The target is a WD40 repeat domain-containing protein from Archaea.

Target sequence: MRSKTVVRSLISGHITVVAHDDGTINLRVPGHRERRVTIAAVPSVLLTMTDREGKDVLVVGDALGRVHVIPLDCATVTSRLDLEAGRVRALAASPTEQGDVVVATSKGMVAVVDLSTSTSSTVAQMDGPVASLRVSEEALIATVRGTHVTLDWQGSTLSTHAPKRPTSRRYPRRRSTLVVGPDHRLIAPM

Starting minibinder: MQIQFEPDIPAPEFRRAFLAIAREAGLDDDDATRQFKDLRRRHGNGDTVPAEVMVDAMWDLVEASQ

Folding the sequences together gives this model.
Amino acid sequence: MRSKTVVRSLISGHITVVAHDDGTINLRVPGHRERRVTIAAVPSVLLTMTDREGKDVLVVGDALGRVHVIPLDCATVTSRLDLEAGRVRALAASPTEQGDVVVATSKGMVAVVDLSTSTSSTVAQMDGPVASLRVSEEALIATVRGTHVTLDWQGSTLSTHAPKRPTSRRYPRRRSTLVVGPDHRLIAPM
Amino acid sequence: MQIQFEPDIPAPEFRRAFLAIAREAGLDDDDATRQFKDLRRRHGNGDTVPAEVMVDAMWDLVEASQ
């Protein structure tokens, strides 16, 4: 069997998650043996959060635009939703509605997914791939082509901010160019 | 707190994350620094460390703290 390659890793408190390019995801949760979950796509972004009922779940966005829900207690995919909007690029737990996740995609969709009903509601359609997403009770900040777009929860643009020119390439990614607060800290340069 | 990594972690980021988690696990700062330096030296690739090294090291710290 050929070696699989890690594409994403997550550390969340005492939980570790390693996702591979063949769709396998290894979960290490205290009190459990290591467990493996397979999805039929390349995982692109990982998030742990608490669902509406207070259970810990892993949410996985994949390269095909699907969002998967994997409760940590059972380590099986219990829900899957296809956004049909390209690679999932960002996930963030909703700060205002427990059990909702905000999703941003390579085709520019920003949507709220209700994990309990496996339904989505589009907040906004950006004019390019969303590279990153940050959320707060007041607003969402989506990064599109290097520009930070601040949206209200109804999808209206509140402001835009283009970062200064890139810093010296001589330094490895001290990614702190950073007009954005530390919630998700500065957006990683990717 | 949760932190997500690309396959290769920049060394400053690796150091910061490792020391923060080691502190939460109750490891003495000197021991944590020593372990970080050893991991970096054994597994580093110039300015980066493979993410699985970080994940395995963190899991080992969690198990040791139980």

All structures and effects on binding described here are a prediction model's best guesses, not measurements.

## Variant 1: Glu6Trp

With Glu6Trp, the modelled interface deteriorates sharply. The binder's loop residue Glu6 forms a salt bridge with target Arg8, and with tryptophan there the binder cannot be placed reliably. Losing the charge pair, adding a bulky ring, or both could be responsible.

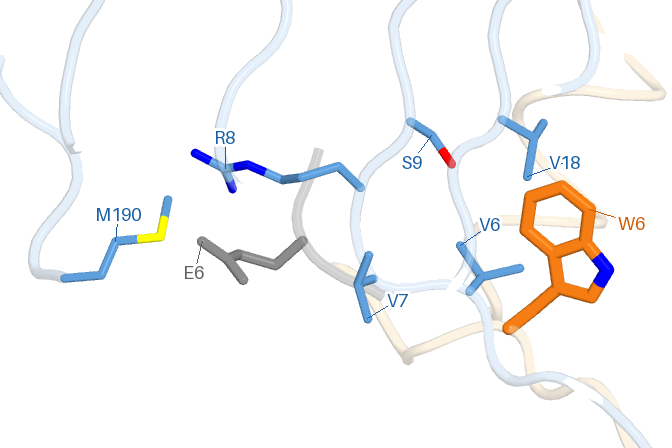
Glu6Trp overlaid on the earlier pose, with the old side chain gray, the new one orange and target residues, including Val7, Arg8 and Ser9, blue. Dashes in these pictures mark polar contacts in a single prediction; a bond that most other predictions lack is treated as absent in the text.

## Variant 2: Gln4Leu

Gln4Leu comes out ahead in the prediction and becomes the best design so far. In the binder's first strand, Gln4 hydrogen-bonds to target Arg8 and the Leu46 backbone. Leucine gives up those bonds but still rests against target Arg8, Leu10, Val45 and Leu46, while binder Met58 gains contact with target Thr16. This largely nonpolar patch probably suits a hydrocarbon better than an amide.

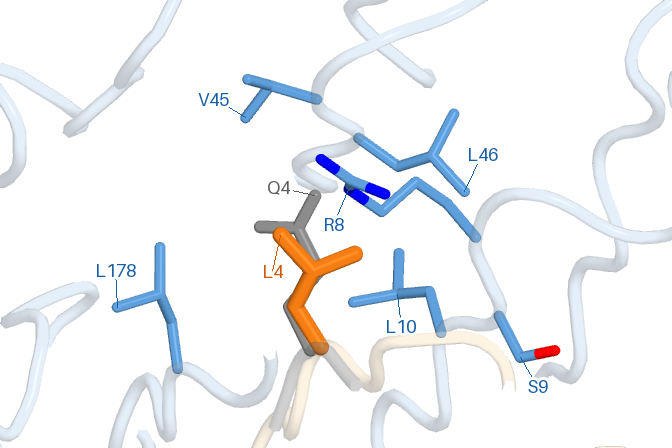
Gln4Leu beside target Arg8, Leu10, Val45 and Leu46.

## Variant 3: Phe5Ser

Predicted affinity is much lower with Phe5Ser. Binder Phe5, on the same strand, makes a backbone hydrogen bond with target Ser9 and lies against Ser9 and Ile11. Serine could make the same backbone bond, yet no dependable pose emerges, suggesting that the ring's packing matters.

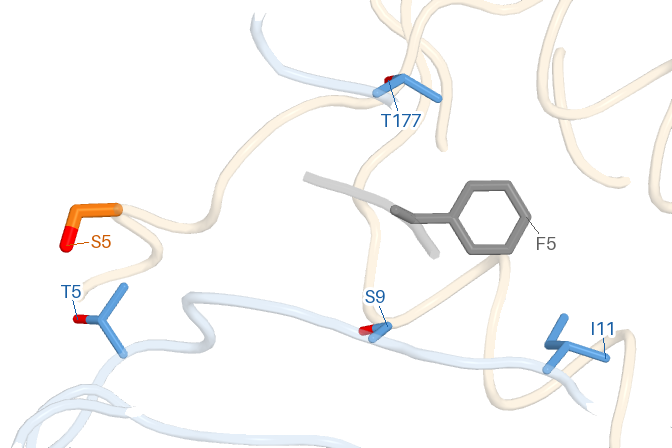
Phe5Ser overlaid on the earlier pose, near target Ser9, Ile11 and Thr177.

## Variant 4: Val62Tyr

Val62Tyr improves the modelled interface and is carried forward. From the binder's third helix, valine touches only target His14, whereas tyrosine also reaches Pro30. Aromatic rings often stack well against proline, which may explain the gain.

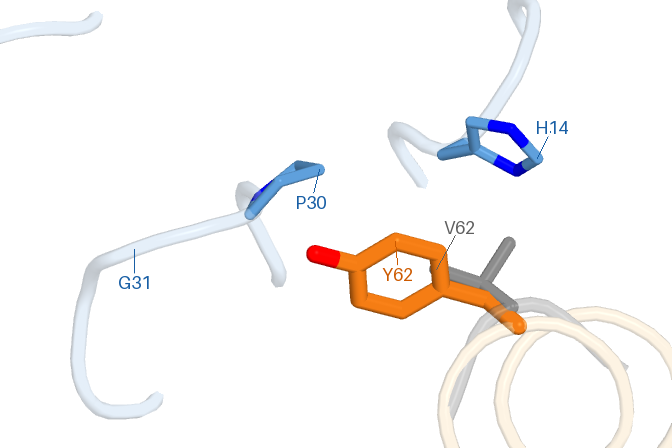
Val62Tyr with target His14, Pro30 and Gly31.

## Variant 5: Ile3Tyr + Asp47Gly + Tyr62Ile

Ile3Tyr + Asp47Gly + Tyr62Ile falls far behind the best design so far in the prediction. Binder position 3 keeps its backbone bond to target Ile11, and loop position 47 has no lasting target contact either way. However, the binder shifts, its residue 62 loses target Pro30, and its Leu4 loses target Val45. No single replacement can be blamed.

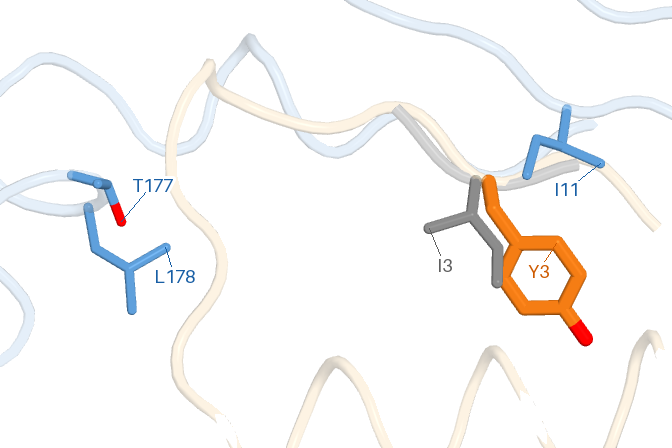
Ile3Tyr with target Ile11, Thr177 and Leu178.

## Variant 6: Met1Tyr + Gln2Tyr + Asp56Glu

Together, Met1Tyr + Gln2Tyr + Asp56Glu lower predicted affinity greatly. Beforehand, binder Met1 makes a backbone bond with target Gly13, Gln2 hydrogen-bonds to target Thr48, and Asp56 pairs with target Arg28. Afterwards the binder's placement is too uncertain to show which interaction suffers.

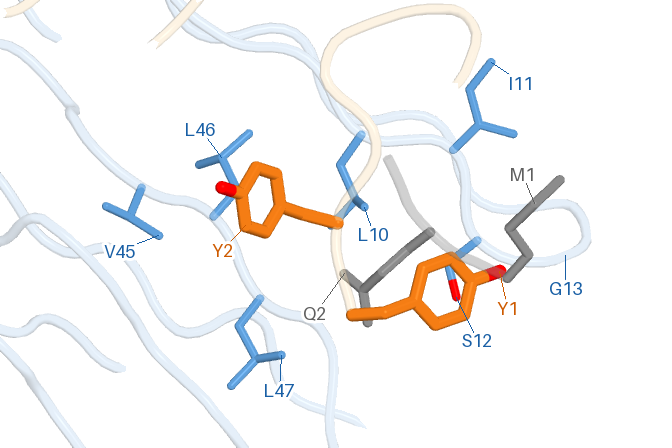
Met1Tyr and Gln2Tyr with target Leu10, Ser12, Gly13 and Leu46.

## Variant 7: Ala51Leu

The modelled interface deteriorates badly with Ala51Leu. Ala51, in the binder's third helix, only grazes target Ser9, and the leucine variant has no trustworthy pose. There may be too little room for a large branched side chain.

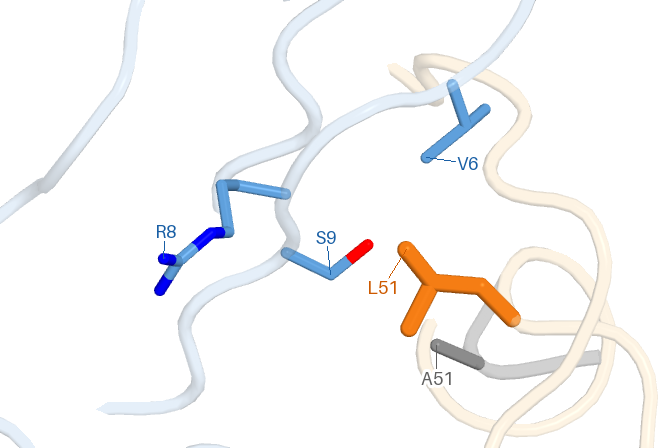
Ala51Leu overlaid on the earlier pose, near target Val6, Arg8 and Ser9.

## Variant 8: Phe5Pro

Phe5Pro comes out far behind in the prediction, with no convincing placement. Like serine, proline removes the ring that covers target Ser9 and Ile11. It also lacks a backbone NH and fits strands poorly, so it probably disturbs the pairing with Ser9 too.

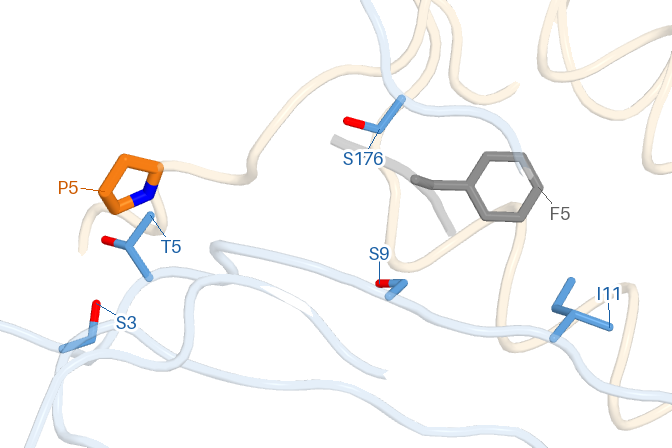
Phe5Pro overlaid on the earlier pose, near target Ser9 and Ile11.

## Variant 9: Leu4Tyr

Leu4Tyr gives much lower predicted affinity. Binder Leu4 nestles among target Arg8, Leu10, Val45 and Leu46, while tyrosine leaves the pose unresolved. Since both glutamine and leucine fit, the rigid ring is plausibly too large.

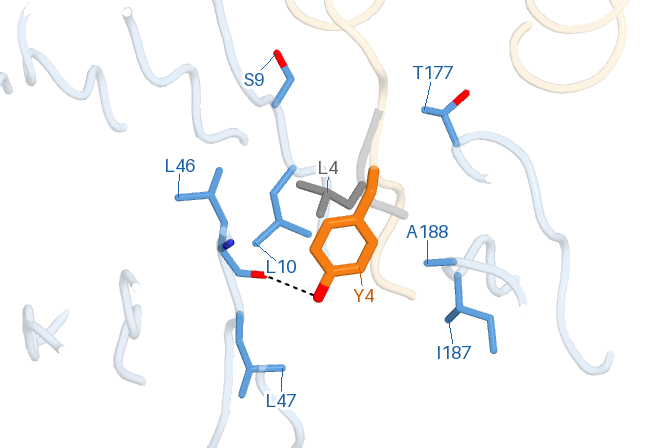
Leu4Tyr with target Ser9, Leu10, Leu46 and Leu47.

## Variant 10: Met1Tyr

On its own, Met1Tyr makes the modelled interface far worse. Binder Met1 bonds to the backbone of target Gly13 and touches Val180; with tyrosine, no reliable complex is predicted. Those contacts do not explain so large an effect, but this replacement alone could account for variant 6.

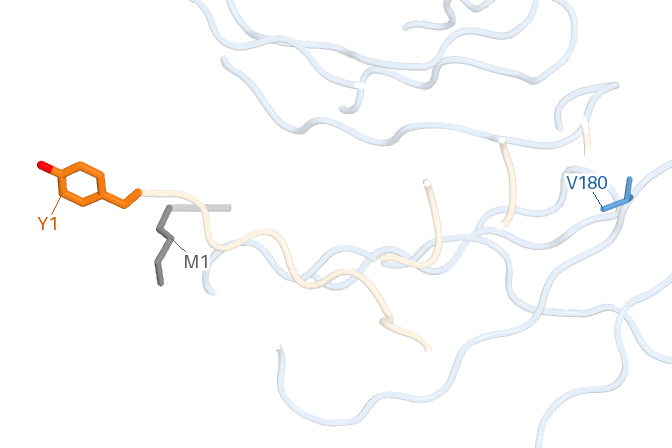
Met1Tyr beside target Val180.

## Variant 11: Pro7Ala + Val55Ala + Tyr62Gln

The prediction puts Pro7Ala + Val55Ala + Tyr62Gln far behind, without a settled pose. In the best design so far, Pro7 meets target Val6 and Val7, Val55 meets target Ile11, Thr16 and Val18, and Tyr62 meets target His14 and Pro30. All three replacements remove nonpolar surface, a likely cost, though their individual shares are unknown.

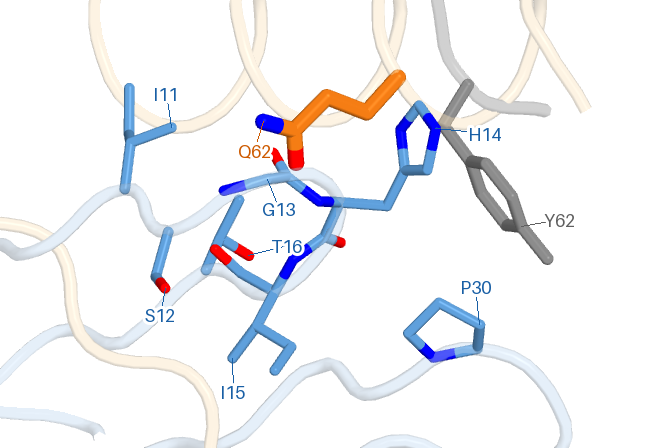
Tyr62Gln overlaid on the earlier pose, near target His14, Thr16 and Pro30.

## Variant 12: Ile3Trp + Asp56Glu

Predicted affinity drops steeply with Ile3Trp + Asp56Glu. Binder Ile3 pairs with the backbone of target Ile11, and Asp56 with the charge of target Arg28, but the variant cannot be positioned with confidence. Glutamate keeps the charge, so its extra length or tryptophan's bulk may be the trouble.

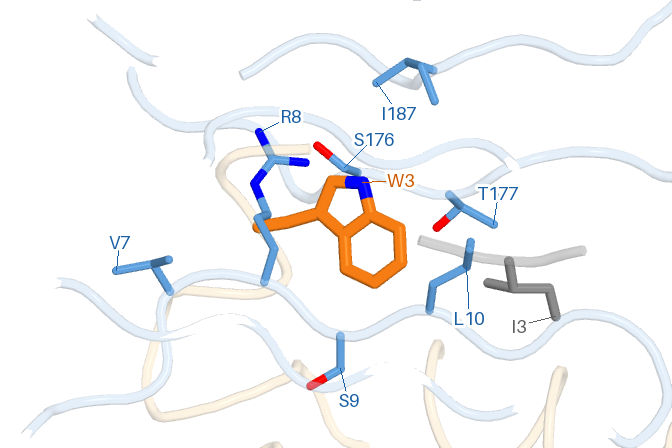
Ile3Trp overlaid on the earlier pose, near target Arg8, Ser9, Leu10 and Thr177.

## Variant 13: Asp56Asn

Predicted affinity is higher with Asp56Asn, which joins the best design so far. On the binder's third helix, the salt bridge to target Arg28 becomes a neutral hydrogen bond. One possible reason for the gain is that an amide sheds its surrounding water more cheaply than a carboxylate while still engaging the arginine.

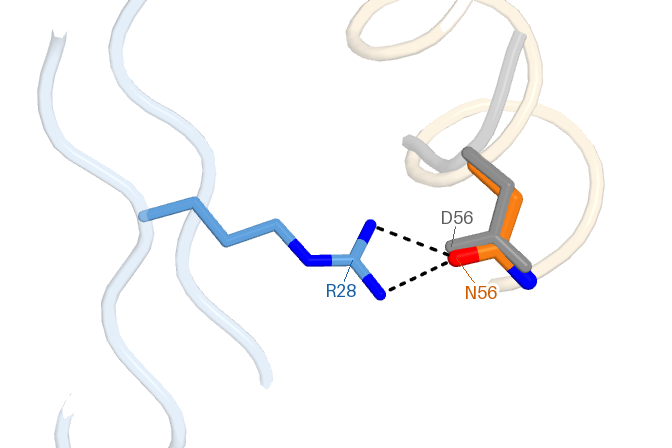
Asp56Asn beside target Arg28.

## Variant 14: Ile3Tyr

Tested alone, Ile3Tyr comes out far behind in the prediction. Binder position 3 loses its backbone bond to target Ile11 and finds no stable substitute. The binder moves, also separating its Met1 from target Gly13 and its Leu4 from target Val45. In this sequence background, the ring appears to upset the strand pairing.

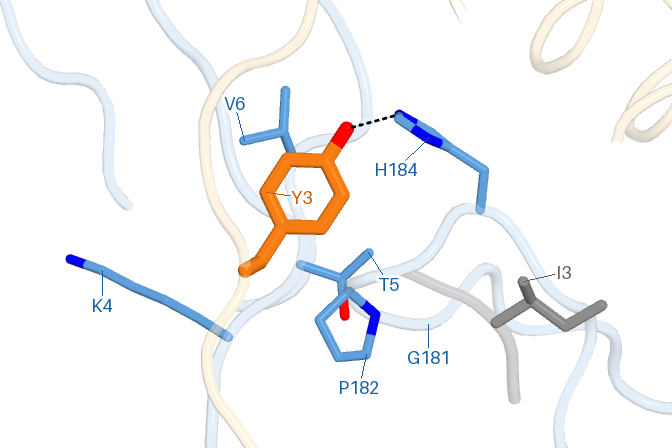
Ile3Tyr with the old binder overlaid on the new pose, near target Lys4, Thr5, Val6 and Pro182.

## Variant 15: Gln2Met

With Gln2Met, the modelled interface deteriorates severely and the pose becomes uncertain. Binder Gln2 lies against target Leu10, Ser12, Thr48 and Val180, hydrogen-bonding to both the side chain and backbone of Thr48. Methionine is similar in length but lacks the amide, so those bonds probably matter.

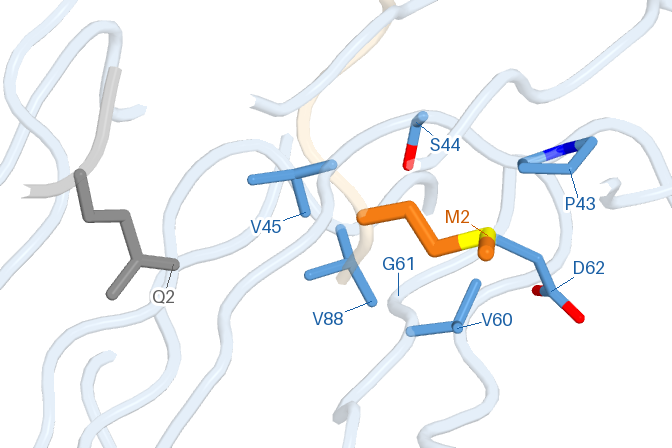
Gln2Met overlaid on the earlier pose, near target Pro43, Ser44 and Val45.

## Variant 16: Met1Gln + Ile21Leu + Leu27Met

Met1Gln + Ile21Leu + Leu27Met comes out ahead in the prediction, and all three are kept. Binder residue 1 retains its backbone bond to target Gly13 but loses a contact with Ile187. Residue 21, in the binder's first helix, still touches target Ile11, and loop residue 27 still has no persistent target contact. The pose shifts, and binder Leu4 loses target Val45. These contacts do not explain the gain.

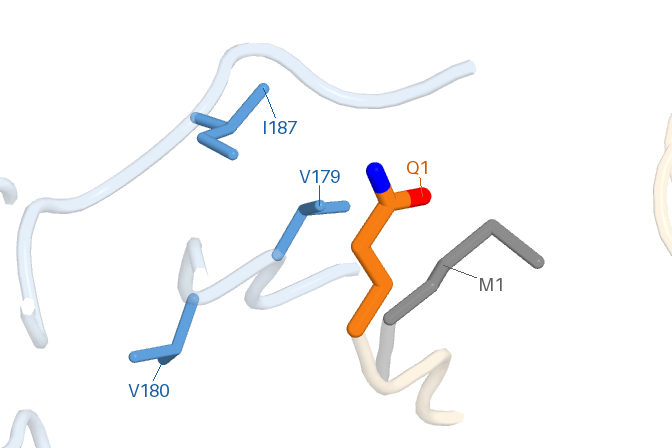
Met1Gln with target Val179, Val180 and Ile187.

## Variant 17: Ile3Tyr + Ala51Ser

The modelled interface improves with Ile3Tyr + Ala51Ser, and both are retained. Binder Tyr3 keeps the backbone bond to target Ile11 and adds contact with Val179. Binder Ser51 hydrogen-bonds to target Ser9, which alanine hardly reached. The contrast with variant 14 could come from Ser51, from the three replacements in variant 16, or from both.

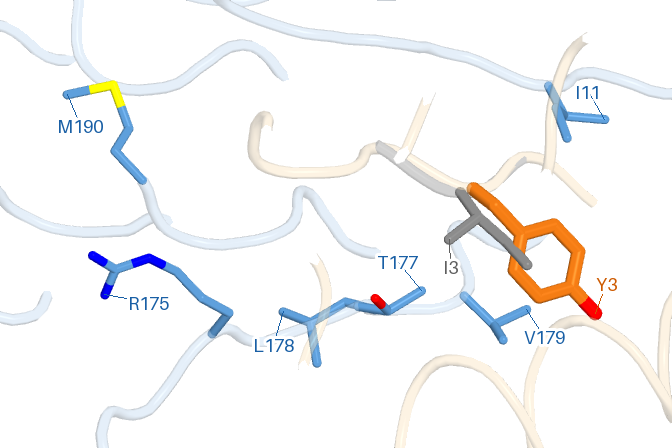
Ile3Tyr with target Ile11, Thr177 and Val179.

## What this target wants from a binder

Variant 17 is the best design overall, with far higher predicted affinity than the start. It carries Met1Gln + Ile3Tyr + Gln4Leu + Ile21Leu + Leu27Met + Ala51Ser + Asp56Asn + Val62Tyr.

Final sequence: QQYLFEPDIPAPEFRRAFLALAREAGMDDDDATRQFKDLRRRHGNGDTVPSEVMVNAMWDLYEASQ

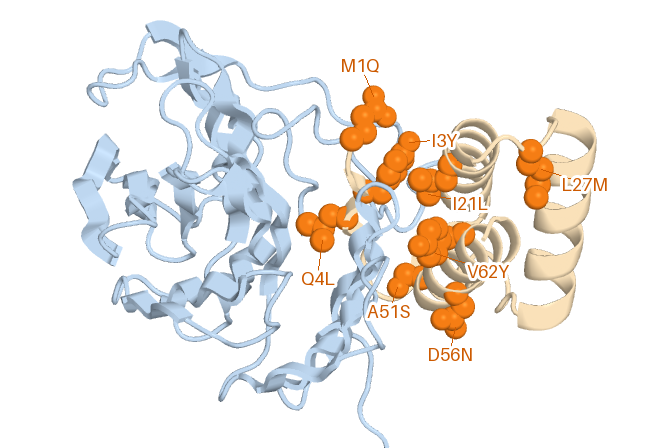
The final complex, with the target pale blue, the binder pale orange and side chains that differ from the start as orange spheres.

The predictions favor a binder strand whose backbone pairs with target Ser9 and Ile11. Along it, they prefer glutamine at 2 for bonding to target Thr48, a medium-sized nonpolar residue at 4 against target Leu10 and Leu46, and phenylalanine at 5. Glutamate at 6 follows, facing target Arg8.

The binder's helices supply the other part of the modelled interface. Leu21, Met54, Val55 and Met58 surround target Ile11, and Trp59 covers target Thr16 and Arg28 through Pro30, although none is tested alone. The favored additions are a small polar residue at 51 near target Ser9 (tested only alongside Tyr3), a neutral amide at 56 for target Arg28, and tyrosine at 62 spanning target His14 and Pro30.

In the binder, the predictions argue against tyrosine at 1 or 4, methionine at 2, serine or proline at 5, tryptophan at 6 and leucine at 51. A ring at 3 is favored only conditionally: the same tyrosine accompanies a steep predicted loss or a gain, depending on the rest of the sequence.